Nanobody mutations against a YbaB/EbfC family protein

The target is a nucleoid-associated protein of the YbaB/EbfC family from Chloroflexota: MSRQKNKPNKLSKGAGGIKGKFKQIQQLKQMQEEMKKTRSALAKEVVTVVSSEGGVTIEITGDQRVENILISKEFFASVDAKSLEDVLVKSVNEAIEQSQSLAASRLEKLTSGLGLGLS

The starting nanobody, numbered sequentially like the target: QVQLQESGGGLVQPGGSLRLSCAASGSTDSILRTGWYRQAPGKQREQVATILRNGGPKYADSVKGRFTISRDNAKNTVYLQMNSLKPEDTAVYYCNARRISSSGEVVNSWGQGTQVTVSS

The predicted pose of the binder on its target:
Amino acid sequence: MSRQKNKPNKLSKGAGGIKGKFKQIQQLKQMQEEMKKTRSALAKEVVTVVSSEGGVTIEITGDQRVENILISKEFFASVDAKSLEDVLVKSVNEAIEQSQSLAASRLEKLTSGLGLGLS
Amino acid sequence: QVQLQESGGGLVQPGGSLRLSCAASGSTDSILRTGWYRQAPGKQREQVATILRNGGPKYADSVKGRFTISRDNAKNTVYLQMNSLKPEDTAVYYCNARRISSSGEVVNSWGQGTQVTVSS
Repeated sequence: MSRQKNKPNKLSKGAGGIKGKFKQIQQLKQMQEEMKKTRSALAKEVVTVVSSEGGVTIEITGDQRVENILISKEFFASVDAKSLEDVLVKSVNEAIEQSQSLAASRLEKLTSGLGLGLS
Repeated sequence: QVQLQESGGGLVQPGGSLRLSCAASGSTDSILRTGWYRQAPGKQREQVATILRNGGPKYADSVKGRFTISRDNAKNTVYLQMNSLKPEDTAVYYCNARRISSSGEVVNSWGQGTQVTVSS
């Protein structure tokens, strides 16, 4: 590295802190607006989870609201209440996990795009 | 294995009304939600209204208060009552059913579309 990239000065430049604070305030306002839009969009996105047995389907929003559960007639006829409860617990928890992953992915893209990323 | 047949489109004056019907046949127990989409020339297809298997209706902001989606489970038919129609509502209207296929995959079934034209 032979030469330091154009970094003209150093500590006397704490005086640039007003410009830096103004930029940080603008980034926070932009982030707040984009987070509001992201949360609104997540409430409209739907993730669909099908149980491994294939008999239960759950639709959940990106903000973790369960919107639909379908239990097929064939599956319902083939199980007792205990078995159905076990499948529902597994399927609902999987739906929650997938919804949380969607939300986390959207928020990570947002923070990275605003220069606040943890990448 | 779900077939959708739309009907009820046509030409109407501004302020008029139309009622679209979407009759579903086949494996209708596999349907998670049924809805109406529309596509105007040169525009993207957009969701208009949907009704959930286990819930009530949802509407695009542009049609709230003017359009009502409903269903008749005995006839496997979903309706879109369109009131106070505007020229901006001119489009081909498509019925869509989001469902689970026999292989367990989420798929969409579409009707052929019905033309709605609002013109003075």

All structures and effects described here come from computation, not experiment.

The first mutant, D29E with R53L, is predicted to diminish binding, and its placement on the target is uncertain. In the parent, D29 of CDR1 forms a salt bridge with K73 in a target helix, while R53 of CDR2 lies against target L70. Glutamate keeps the charge and leucine could suit a greasy neighbour, so these contacts do not readily explain the loss.

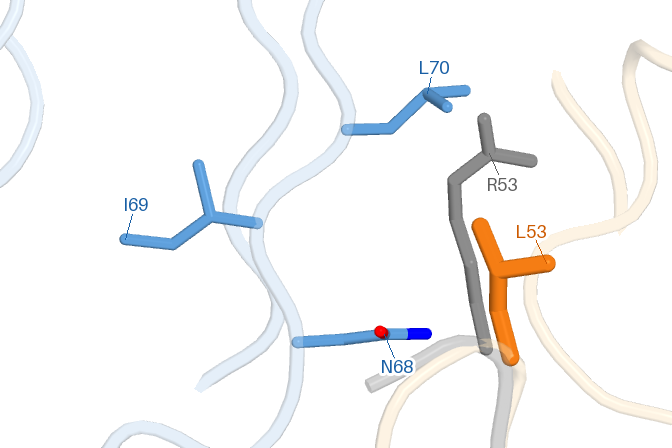
R53L beside target N68, I69 and L70, with the old side chain gray, the new one orange and the target's residues blue. In every panel, a dashed line is a polar contact in that particular model; only those that persist from model to model count as bonds in the text.

Combining I31Y and L52Y is expected to reduce affinity sharply, and no reliable complex emerges. The parent's I31 only grazes target L70, and L52 rests against target E67. One or both tyrosines may be too bulky.

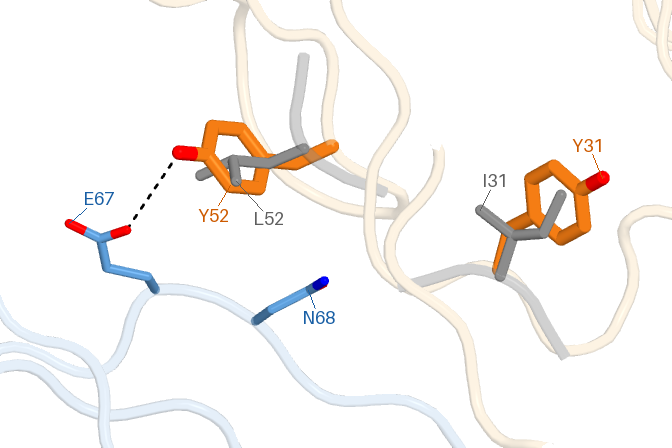
L52Y and I31Y, shown with target E67 and N68.

With L52A and R98Y, binding is predicted to diminish greatly and the pose is unresolved. The parent's R98, in CDR3, hydrogen-bonds to target T48 and pairs with E59 on the neighbouring strand. Tyrosine cannot supply that charge, and alanine offers target E67 less surface than leucine.

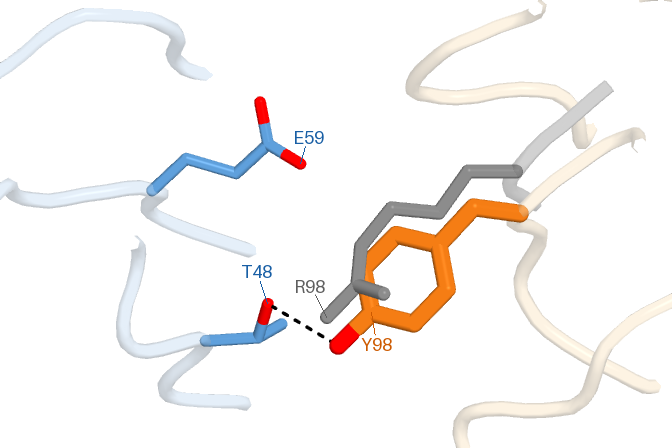
R98Y near target T48 and E59.

S30T plus N54Y is expected to reduce affinity. Threonine brushes target L70 just as serine does. The parent's N54, however, hydrogen-bonds to target N68 and the backbone of I69, whereas tyrosine merely skims I69. The salt bridge from D29 to target K73 also disappears, suggesting a disturbance beyond CDR2.

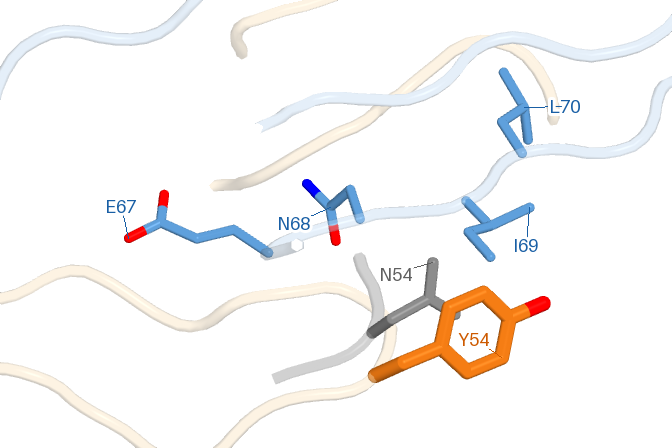
N54Y with target E67, N68, I69 and L70.

The S30F and R98N mutant is predicted to diminish binding severely, with no dependable binding mode. Asparagine is polar but too short and uncharged to reproduce arginine's pairing with target E59. Phenylalanine, meanwhile, may not fit where serine sits near target L70.

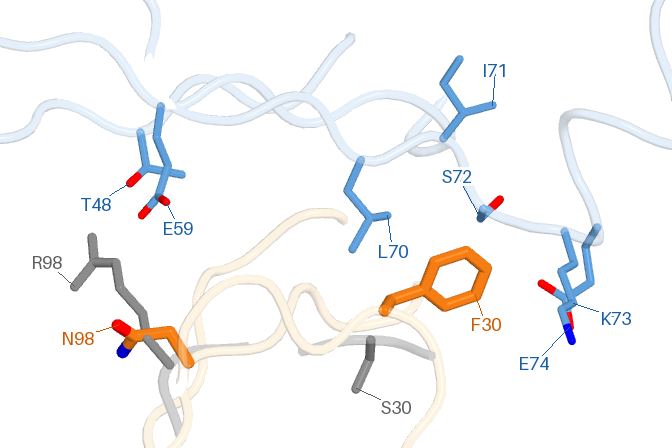
R98N and S30F superposed on the parent's pose, with target T48, E59 and L70 to E74.

A large reduction in affinity is expected from L32K with R33S, which has no clear docking position. In the parent's CDR1, L32 nestles against target T57, E59 and L70, its backbone hydrogen-bonding to N68, and R33 bridges target E59 and E67. The mutations probably put a charge into a snug site while removing the partner of those glutamates.

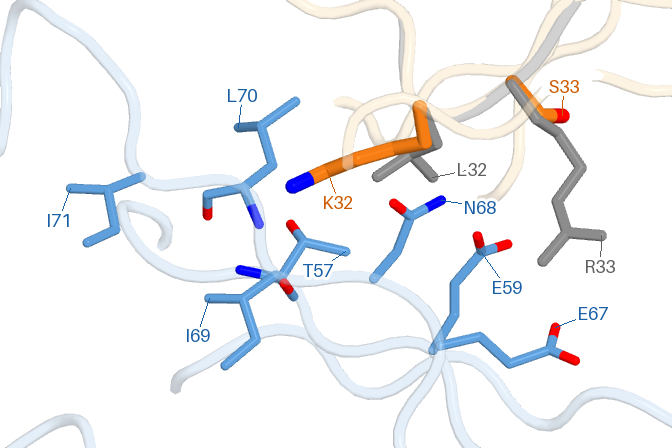
L32K and R33S overlaid on the parent's pose, with target T57, E59 and E67 to I71.

D29S together with V106A is predicted to diminish binding strongly, leaving the geometry in doubt. Serine gives up the charge that pairs with target K73, and alanine trims the CDR3 valine that leans on target T48.

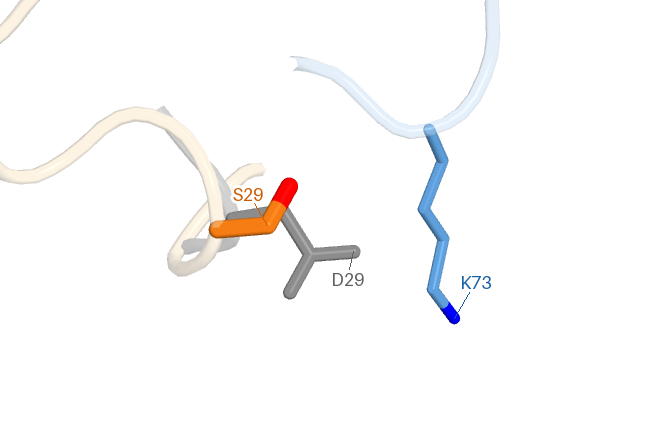
D29S next to target K73.

Pairing D29S with V106Q is likewise expected to reduce affinity greatly, again without a trustworthy pose. Glutamine puts a longer, polar side chain by target T48. The shared D29S is a natural suspect, but both mutants also give up the valine.

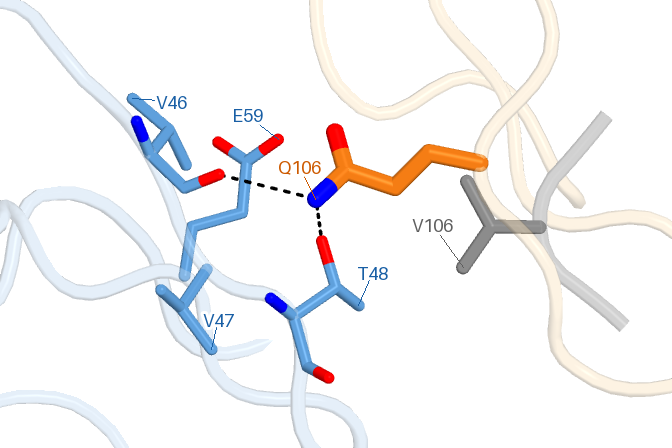
V106Q with target V46, V47, T48 and E59.

For K58E with I100E, the prediction is much diminished binding and no settled complex. The parent's K58, just past the CDR2 turn, forms a salt bridge with target E67, so reversing its charge should cause repulsion. The other glutamate replaces a hydrophobic CDR3 contact with target T57.

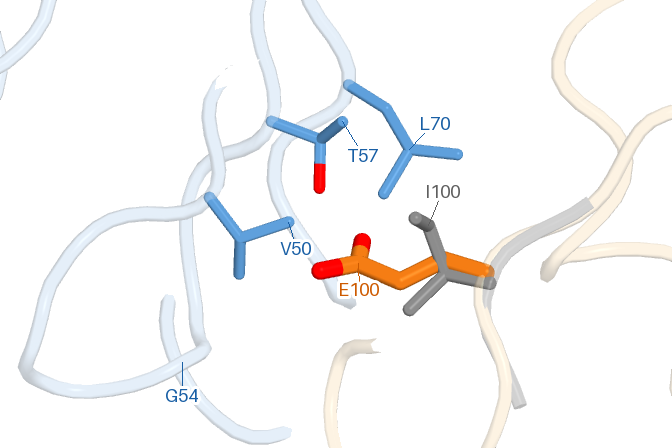
I100E placed on the parent's pose, with target V50, G54, T57 and L70.

R53W and R98Y together are expected to reduce affinity steeply, and the nanobody finds no convincing seat. Tyrosine again removes the charge facing target E59, and tryptophan may be awkwardly large beside target L70.

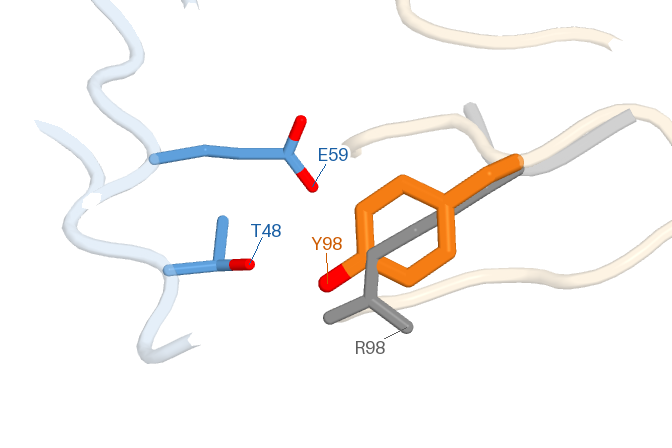
R98Y superposed on the parent's pose, with target T48 and E59.

Introducing D29A and R53F is predicted to diminish binding substantially, with no credible pose. Alanine cannot pair with target K73. Phenylalanine might seem suited to target L70, but any benefit is invisible in this combination.

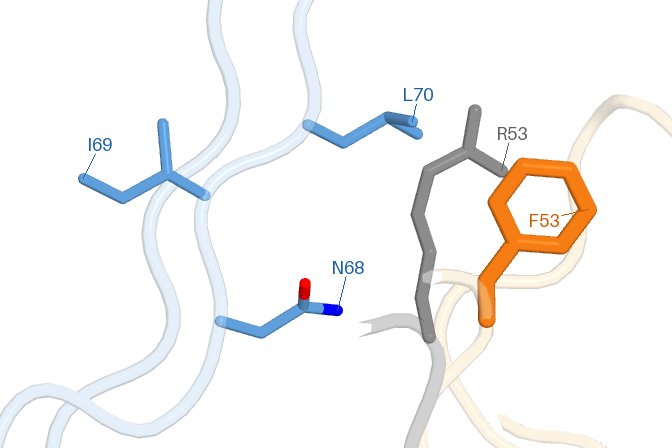
R53F alongside target N68, I69 and L70.

Affinity is expected to be greatly reduced by S30Q with I100W, and the orientation is undetermined. Both enlarge a nanobody side chain, one at the margin of target L70 and one against target T57, where an indole may not fit in isoleucine's place.

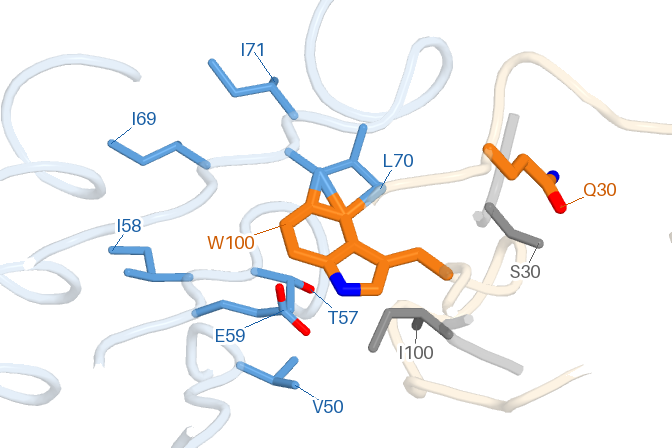
I100W and S30Q with target V50, T57 to E59 and I69 to I71.

L32N plus G104V is predicted to diminish binding heavily, with no well-defined complex. Asparagine is near leucine in size but polar, probably a poor match for the surface around target T57 and L70. The parent's G104 only just reaches target V50, and valine could restrict the CDR3 backbone.

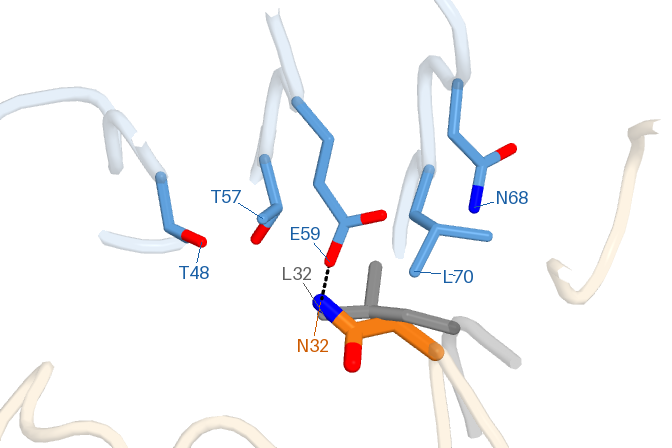
L32N among target T48, T57, E59, N68 and L70.

The mutant carrying N54S and G56L is predicted to boost binding, and it becomes the parent. Serine gives up asparagine's hydrogen bonds and touches target N68 only lightly, while position 56 has no persistent target contact before or after. Nanobody R53 now lies against target N68 as well as L70. The gain may reflect a resettled CDR2, though the contacts explain it poorly. Since serine and tyrosine both lose the hydrogen bonds of N54, size may matter more there.

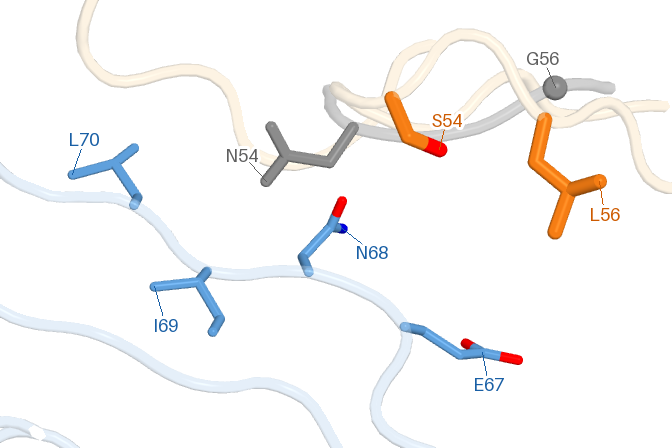
N54S and G56L with target E67, N68, I69 and L70.

Against this parent, R33K with R53P is predicted to diminish binding drastically, and the pose becomes unreliable. Lysine keeps the charge but may not span target E59 and E67 as arginine does. The backbone of the parent's R53 hydrogen-bonds to target N68, and proline, rigid and lacking an amide hydrogen, could upset that arrangement.

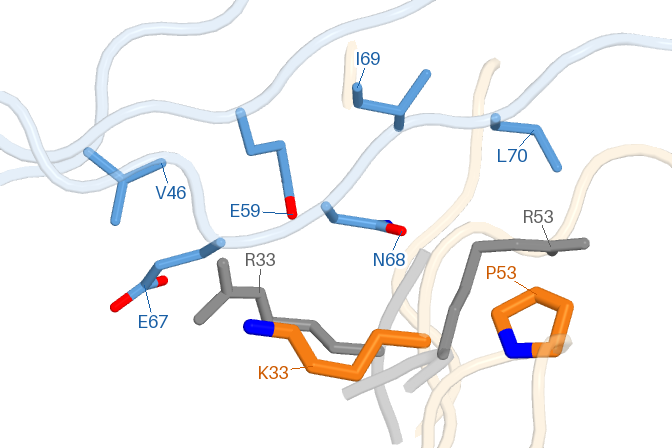
R33K and R53P with target V46, E59 and E67 to L70.

R53H with R98K is expected to enhance affinity, and both are carried forward. Lysine preserves the hydrogen bond to target T48 and the salt bridge to E59, which suggests that charge is what tyrosine and asparagine lack here. Histidine stays against target L70 but loses arginine's contacts with N68. Its neighbours take over: nanobody L52 now meets target N68, and S54 hydrogen-bonds to the backbone of target E67 and, through its own backbone, to N68. A better-seated CDR2 is a plausible cause, but neither mutation can be credited alone.

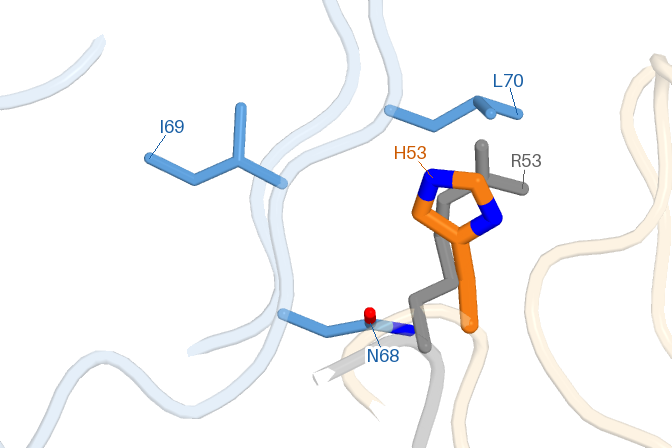
R53H beside target N68, I69 and L70.

Adding P57K and I100V is predicted to boost binding further, and this mutant replaces the parent. Valine keeps the contact with target T57, consistent with a site that prefers a compact hydrophobe to glutamate or tryptophan. Nanobody position 57 has no lasting target contact as either proline or lysine, yet S54 now sits more closely against target N68. Removing the proline may let CDR2 relax.

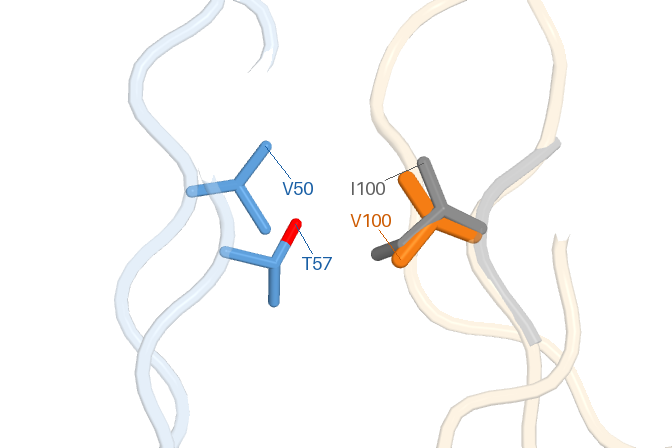
I100V with target V50 and T57.

The best design overall combines R53H, N54S, G56L, P57K, R98K and I100V. It is predicted to bind much more strongly than the starting nanobody, through a confidently modelled interface in which L56 also rests against target E67.

Its sequence: QVQLQESGGGLVQPGGSLRLSCAASGSTDSILRTGWYRQAPGKQREQVATILHSGLKKYADSVKGRFTISRDNAKNTVYLQMNSLKPEDTAVYYCNAKRVSSSGEVVNSWGQGTQVTVSS

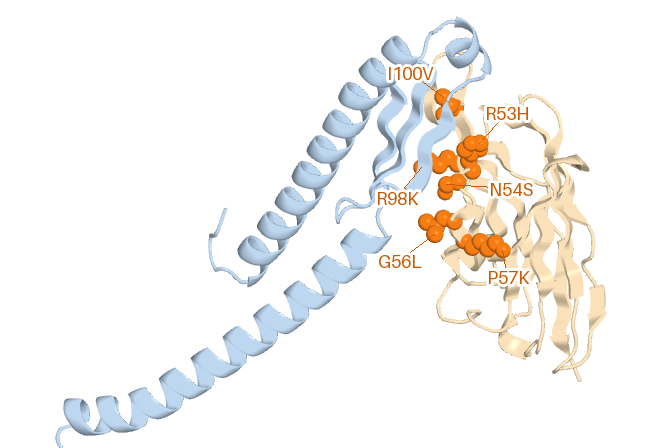
The whole final complex, with the target pale blue, the nanobody pale orange and the side chains that differ from the start as orange spheres.

The predictions favor a binder that answers the acidic residues on the target's strands with positive charge: R33 for target E59 and E67, K58 for E67, and lysine or arginine at 98 for E59 and T48. Nanobody D29 supplies the opposite charge for target K73. Moderate-sized aliphatic side chains provide the packing, with L32 against target T57, E59 and L70, V100 against T57, V106 against T48, and L52 and L56 against E67. Along the strand from target E67 to L70, the models favor histidine at 53 and a small serine at 54 that can hydrogen-bond to it.

Because the mutations come in pairs, the cautions apply to combinations. Predicted binding suffers in mutants that neutralize or reverse the salt-bridging charges, make L32 polar, or bring tyrosine, phenylalanine or tryptophan into the interface. Even the conservative D29E and R33K appear only in weaker designs. The predicted gains come from keeping the charge pairs and the CDR1 contacts intact while reshaping CDR2 and making modest, like-for-like changes in CDR3.